The target was the RNA 2',3'-cyclic phosphodiesterase from Bacillales.

Target sequence: MTHTDSNAMDRLFVAVHLSPDASASLAAWADKLKPQASFRKWVHPQDYHITVQFLGDTPRERIPELTAGLAAAAAEHKPFSLGVHDAGVFGASASPRILWAGIRGDLNALAKLQRSVVSRMESYGFVPEDRPYRPHITIARKFQGDEKFSMDIIGRPPVNIQWDVHELVLFRTNLHAAPMYEIVGVARLSTNF

Starting minibinder sequence: SEFDKLKEVLDFAEAYGDVTEGFEEALKEAIRLGVKLKEEGKSFEEIKEEVSEYLDQFFNPDQEDSYFRREFVRRLLKLLQ

Folding the sequences together gives this model.
Amino acid sequence: MTHTDSNAMDRLFVAVHLSPDASASLAAWADKLKPQASFRKWVHPQDYHITVQFLGDTPRERIPELTAGLAAAAAEHKPFSLGVHDAGVFGASASPRILWAGIRGDLNALAKLQRSVVSRMESYGFVPEDRPYRPHITIARKFQGDEKFSMDIIGRPPVNIQWDVHELVLFRTNLHAAPMYEIVGVARLSTNF
Amino acid sequence: SEFDKLKEVLDFAEAYGDVTEGFEEALKEAIRLGVKLKEEGKSFEEIKEEVSEYLDQFFNPDQEDSYFRREFVRRLLKLLQ
Repeated sequence: MTHTDSNAMDRLFVAVHLSPDASASLAAWADKLKPQASFRKWVHPQDYHITVQFLGDTPRERIPELTAGLAAAAAEHKPFSLGVHDAGVFGASASPRILWAGIRGDLNALAKLQRSVVSRMESYGFVPEDRPYRPHITIARKFQGDEKFSMDIIGRPPVNIQWDVHELVLFRTNLHAAPMYEIVGVARLSTNF
Repeated sequence: SEFDKLKEVLDFAEAYGDVTEGFEEALKEAIRLGVKLKEEGKSFEEIKEEVSEYLDQFFNPDQEDSYFRREFVRRLLKLLQ
């Protein structure tokens, strides 16, 4: 590529990612599930994340501006701890579209950070989601088993998966790649007190 | 043209195949619903609300799903203009 196309559009979202150890532990749990439950796509372990705000198709040239805005939002928040708690599905219970791992830990800190990001992004023209924020880690998509899905097949992830959150990440989606998500911006939370 | 606008709506849905897989007929029905409501003289705000409500039964509370639904409806309304 000889130059950046200033009219290029990127599919962007803001997220918190997991530590490498937390991702590896969650991936080990997911690997045990694969022979037990037939999902069309299992998320690559490097792609595990908690979405803060999906921004959608965005001019690539705006990435520096958005990263600076995220840095301003992140500077108002301290690092906090999260962990994995439980599992669930979205979609029809007999044939779910998403298998997810739930979140525990400092959920108030996560919610405050999310509100700050949404408020900052609104000033850049991004429409806030009108549904309540439901943080989760997507593990797999599109159940395709011959029998009805049951949560009994899935069980629960290990309770000892936890990590510290110290940054926001701006991800670009490369739809046909694995891993699919590329970091294009980072915004560190404040250690100043 | 109307055909160009329809192509834009369908191309957008195809680009979000990771969200829309399995709901292709529901999206076609959403378009038909929008056209029908327009022919009945409904306002664009009424069309937006009814088509969005129809689509809500197929999409998850995932933010990417919500983004797709919102943008699909916006593009459909543009087609109906």

All structures and effects on binding were computed predictions, and none was measured in the laboratory.

## Mutant 1: D56T

Binder D56, in helix 3, formed a salt bridge with target R131. Introduced into the starting design, the first parent sequence, D56T severely impaired predicted binding. The complex could no longer be modelled reliably, possibly because a neutral threonine could not supply the charge pairing.

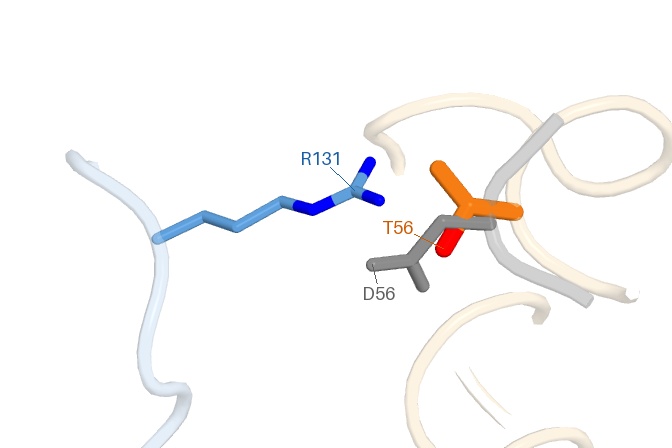
D56T beside target R131, with the old side chain in gray, the new one in orange and the target residue in blue. Dashes in these pictures mark polar contacts in a single prediction; the text counts only contacts that most of the models share.

## Mutant 2: E64R

Binder E64, in helix 4, paired with target R11 and lay against target F54. With E64R in place, the binder was expected to bind far worse. The arginine kept the F54 contact but sat near target R141, so repulsion had probably replaced attraction. New packing between binder D62 and target F90 did not compensate.

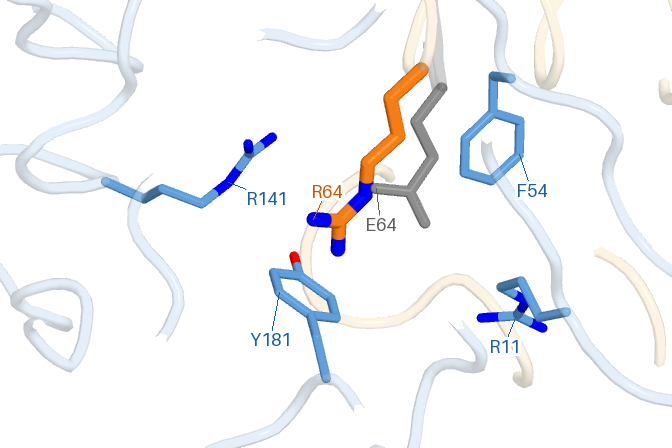
E64R with target R11, F54 and R141.

## Mutant 3: Y67E

Binder Y67, in helix 4, rested on target F54, L55 and G56 and hydrogen-bonded to the backbone of target D57. The prediction for Y67E was, in short, much worse. No dependable binding mode emerged, suggesting that a carboxylate could not substitute for a ring on this surface.

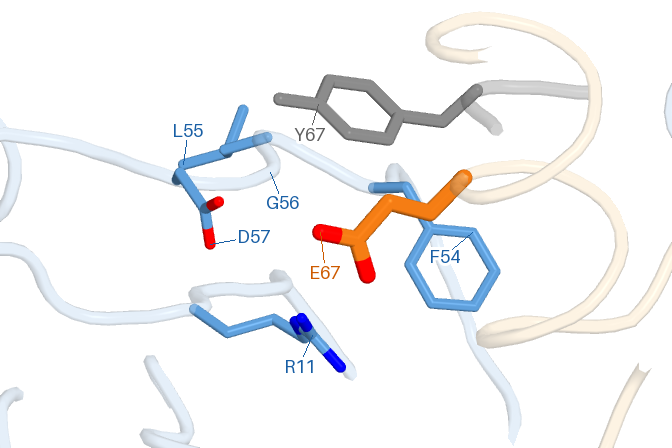
Y67E with target F54, L55, G56 and D57.

## Mutant 4: Y16V, E64Y and S66N

Binder Y16, in helix 1, contacted target R11, F54 and D57, hydrogen-bonding to the last. Binder E64 paired with target R11, and binder S66 grazed target E129 and R131. The mutant combining Y16V, E64Y and S66N was predicted to bind far less tightly than the parent sequence. Its placement was uncertain. Losing an aromatic contact and a salt bridge was a plausible cause, but no replacement was isolated.

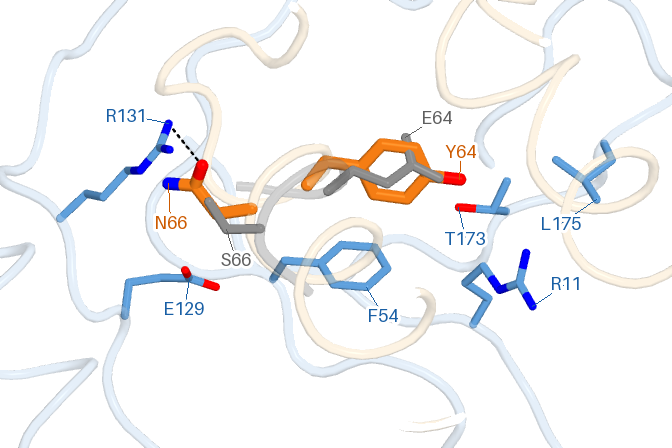
E64Y and S66N with target R11, F54, E129 and R131.

## Mutant 5: Y67K

Y67K replaced the binder ring that covered target F54, L55 and G56. It left the modelled hold on the target much looser, with no well-defined complex. Since both charges fared poorly here, the loss of aromatic packing was the likelier explanation.

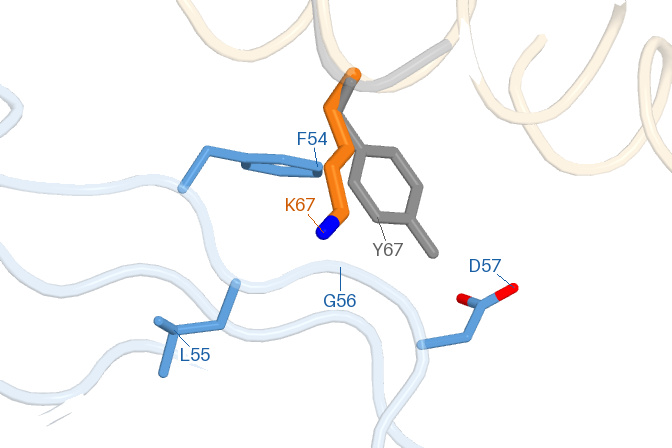
Y67K with target F54, L55, G56 and D57.

## Mutant 6: F23N, D65E and Y67W

Binder loop residue F23 leaned on target R97, binder D65 in helix 4 had no stable partner, and binder Y67 lay along target F54 to D57. Under F23N, D65E and Y67W together, predicted affinity rose, and this mutant became the parent sequence.

Binder N23 only brushed target R97, while the longer E65 reached it in a salt bridge. Binder W67 packed against target F54 and G56, without the tyrosine's hydrogen bond. Binder D62 and R70 gained hydrogen bonds to target H136 and the V127 backbone, respectively. The added ion pair and broader ring may both have helped, but their contributions could not be separated.

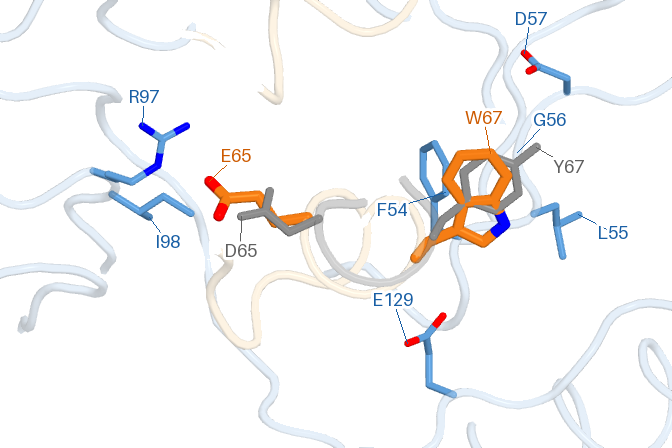
Y67W and D65E with target F54, G56 and R97.

## Mutant 7: D18W

Binder D18, in helix 1, formed a salt bridge with target R11 and touched target L175. Placed in the parent sequence, D18W greatly weakened computed binding. The tryptophan merely skimmed target R97, and backbone hydrogen bonds from binder A15 to target R11 and from binder V19 and E21 to target R97 disappeared. Exchanging a small anion for a bulky ring apparently dislodged this segment.

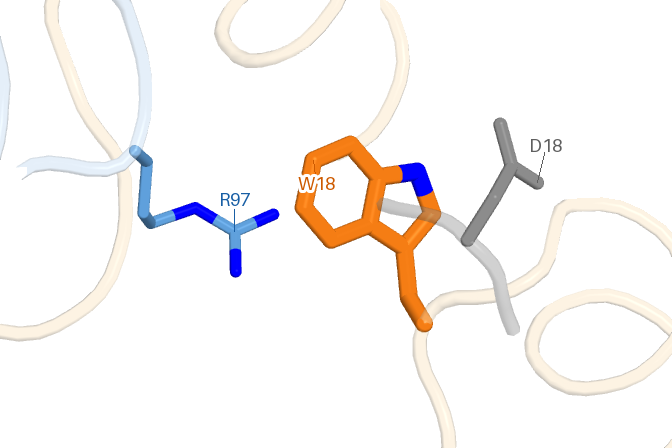
D18W near target R97, with the old binder superimposed on the new pose.

## Mutant 8: Y16W

In the parent sequence, binder Y16 packed against target R11 and D57 and hydrogen-bonded to D57. With Y16W in place, the binder was predicted to bind better, and the replacement was carried forward. The indole preserved those contacts and also reached target F54, so its larger surface probably helped. Elsewhere, binder Q63 gained a hydrogen bond to the target V52 backbone, while binder A15 and R70 lost contacts with target R11 and V127, respectively.

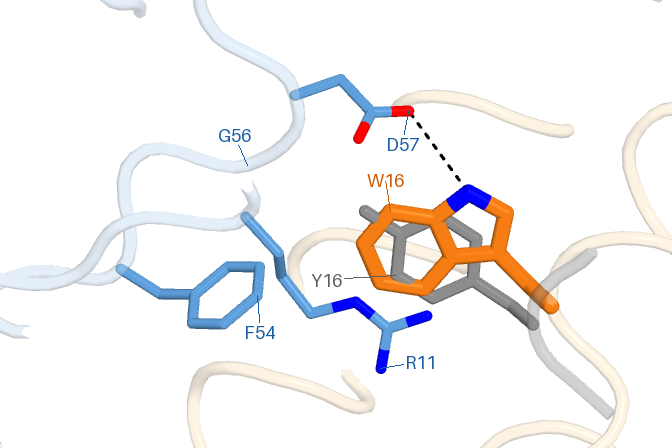
Y16W with target R11, F54, G56 and D57.

## Mutant 9: S66A

Binder S66, in helix 4, hydrogen-bonded to target E129. The computed verdict on S66A was much worse. Alanine made only marginal contact with E129, and since just a hydroxyl had been removed, a polar link to this glutamate appeared important.

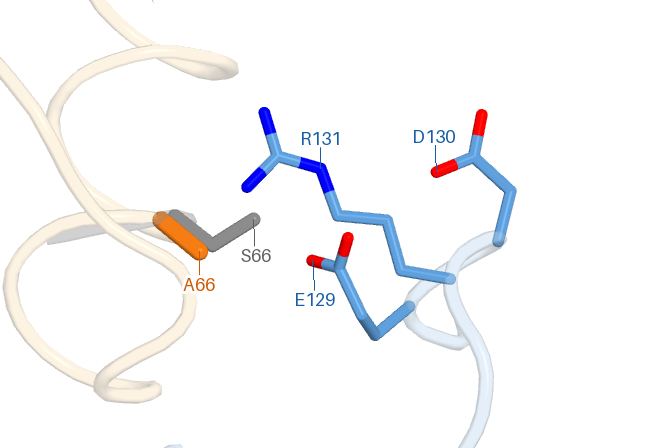
S66A with target E129, D130 and R131.

## Mutant 10: R69N

Binder R69, in helix 4, formed salt bridges with target E129 and D130 and lay against target R131 despite their like charges. The R69N mutant was expected to bind less tightly than the parent sequence. Asparagine made no persistent contact, and the backbones of binder F59 and N60 lost hydrogen bonds to target R131, although binder D62 gained a salt bridge with target R141. The short, neutral amide probably could not engage this acidic target loop.

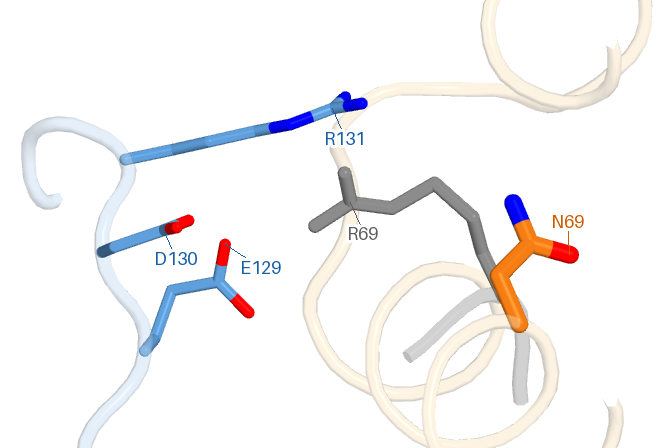
R69N with target E129, D130 and R131.

## Mutant 11: W16R

W16R replaced the binder indole seated on target R11, F54 and D57. It left the predicted grip far looser, and the binder could not be placed with confidence. Arginine presumably forfeited the ring packing and brought a positive charge near target R11.

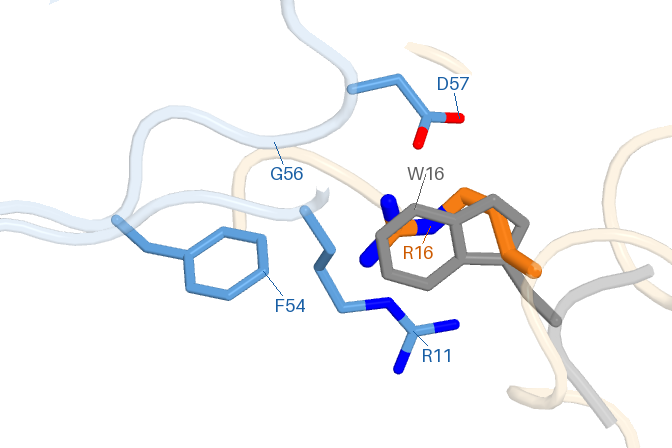
W16R, superimposed on the earlier design's pose, with target R11, F54 and D57.

## Mutant 12: E21R

Binder loop residue E21 formed a salt bridge with target R40, touched target K142 and hydrogen-bonded through its backbone to target R97. Under E21R, modelled affinity fell. The backbone bond survived, but the arginine now lay near target R40, making repulsion a likely cause. A new hydrogen bond from binder S66 to target R131 did not offset the loss.

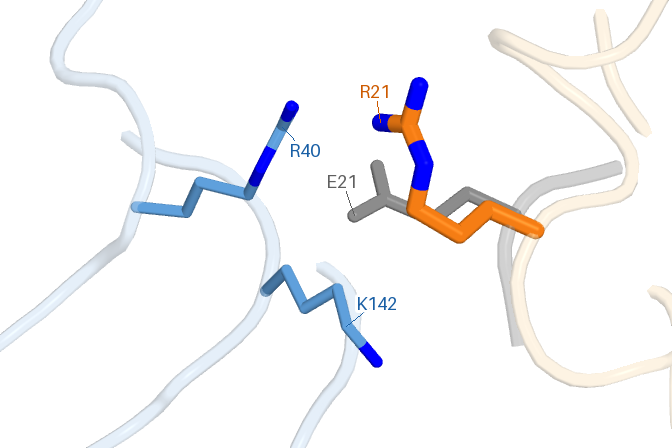
E21R with target R40 and K142.

## Mutant 13: N60T

Binder N60, in the loop before helix 4, contacted target F90 and made a backbone hydrogen bond to target R131. Introduced into the parent sequence, N60T strengthened predicted binding and was retained. Threonine kept both interactions and added packing against target R97, perhaps because its branched, methyl-bearing side chain fitted the site more closely.

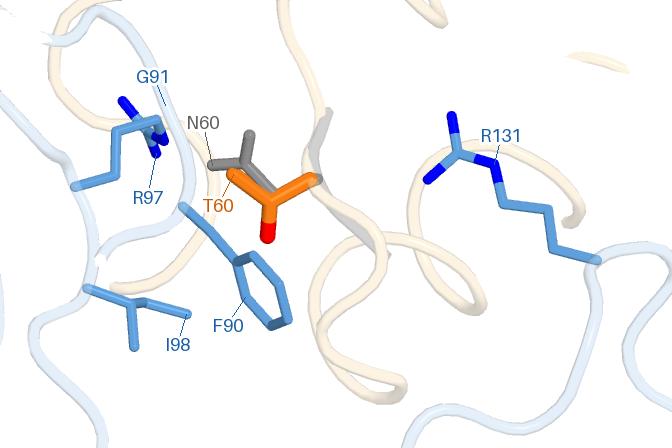
N60T with target F90, R97 and R131.

## Mutant 14: T20I, V35K and S66R

Binder T20 in helix 1 grazed target R97, binder V35 in helix 2 had no stable target contact, and binder S66 hydrogen-bonded to target E129. With T20I, V35K and S66R in place, predicted binding was about the same, and the parent sequence was kept.

Binder I20 and K35 added no contacts, whereas R66 formed salt bridges with target E129 and D130, close to the like-charged R131. Some packing was gained elsewhere, but binder R69 lost its bridge to target E129, and binder F59 and T60 lost their backbone bonds to target R131. Gains and losses may have cancelled.

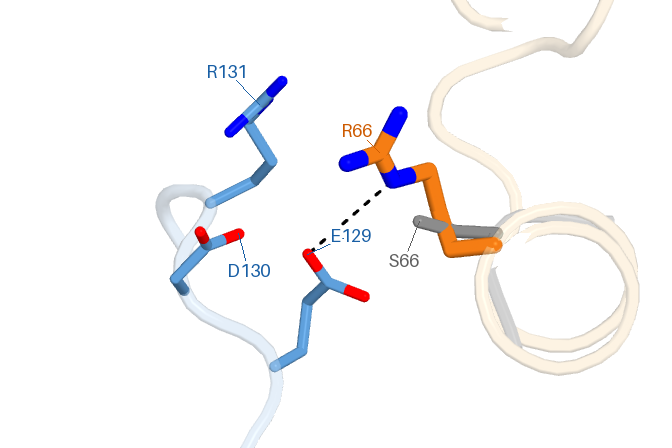
S66R with target E129, D130 and R131.

## Mutant 15: R70S

Binder R70, in helix 4, formed a salt bridge with target E129 and touched target D130. In a word, the predicted effect of R70S was neutral, and it was not adopted. Serine hydrogen-bonded to E129, which may have sufficed, even though binder R69 lost its bridge to that residue and binder W67 its hydrogen bond to the target L55 backbone.

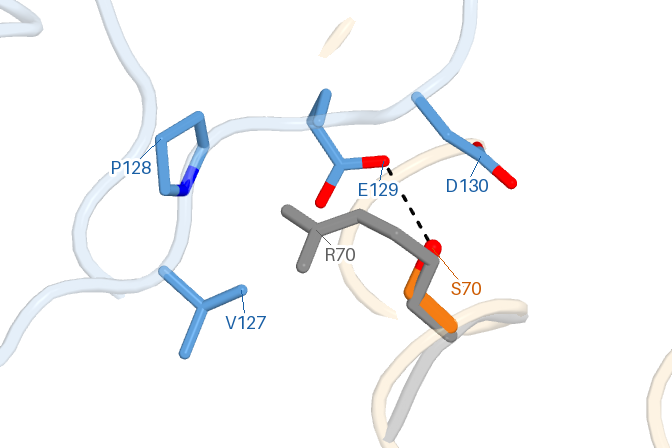
R70S with target V127, P128, E129 and D130.

## Mutant 16: Q63Y

Binder Q63, in helix 4, touched target T51 and hydrogen-bonded to the backbones of target V52 and F54. The Q63Y mutant was expected to bind about as well as the parent sequence, which was kept. Tyrosine packed against target T51, E129, Y133 and H136 and bonded to the target R134 backbone, plausibly making up for the amide's lost hydrogen bonds.

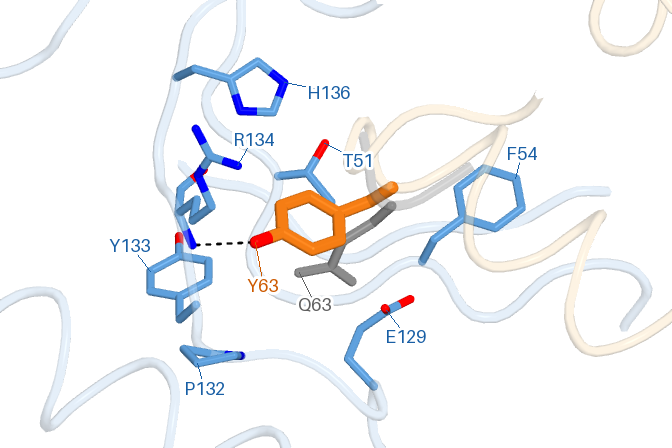
Q63Y with target T51, E129, Y133, R134 and H136.

## Mutant 17: Q63W

Q63W replaced the same binder glutamine beside target T51, V52 and F54. It left the computed hold looser than that of the parent sequence. Tryptophan contacted target T51, Q53, E129 and R131 to Y133 and kept a bond to the V52 backbone, while binder F59, W67 and R69 each lost a polar interaction. The indole may have been too bulky, but each of those losses also occurred in a neutral mutant, so the contacts did not clearly explain the result.

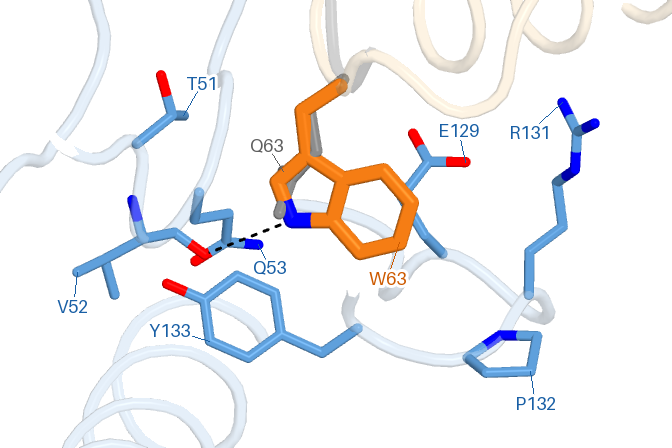
Q63W with target T51, V52, Q53, E129 and Y133.

## Final design and target preferences

The best design was mutant 13, which carried Y16W, F23N, N60T, D65E and Y67W. Its interface was confidently modelled, and its predicted binding was far better than that of the starting design.

Final sequence: SEFDKLKEVLDFAEAWGDVTEGNEEALKEAIRLGVKLKEEGKSFEEIKEEVSEYLDQFFTPDQEESWFRREFVRRLLKLLQ

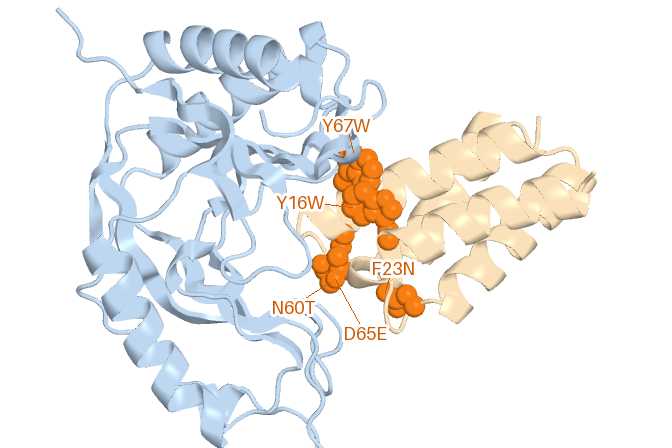
The final complex, with the target in pale blue, the binder in pale orange and side chains differing from the start as orange spheres.

The predictions favored aromatic residues at binder positions 16 and 67, packed around target F54. Tryptophan was preferred at 16, whereas at 67 it was introduced only alongside other replacements. They also favored acids facing the target's basic residues: binder D18 and E64 at target R11, binder E21 at target R40 and binder D56 at target R131. Binder D62 and E65 made similar pairs with target R141 and R97, but neither was varied alone.

Threonine suited binder position 60, against target F90 and R97. Near target E129 and D130, the predictions favored a hydrogen-bond donor at binder position 66 and arginine at 69, while position 70 tolerated serine. Position 63 accepted glutamine or tyrosine. The predictions argued against charge reversal at binder positions 21 and 64, charged residues in place of the rings at 16 and 67, loss of the acid at 56, alanine at 66, and tryptophan at 18 or 63.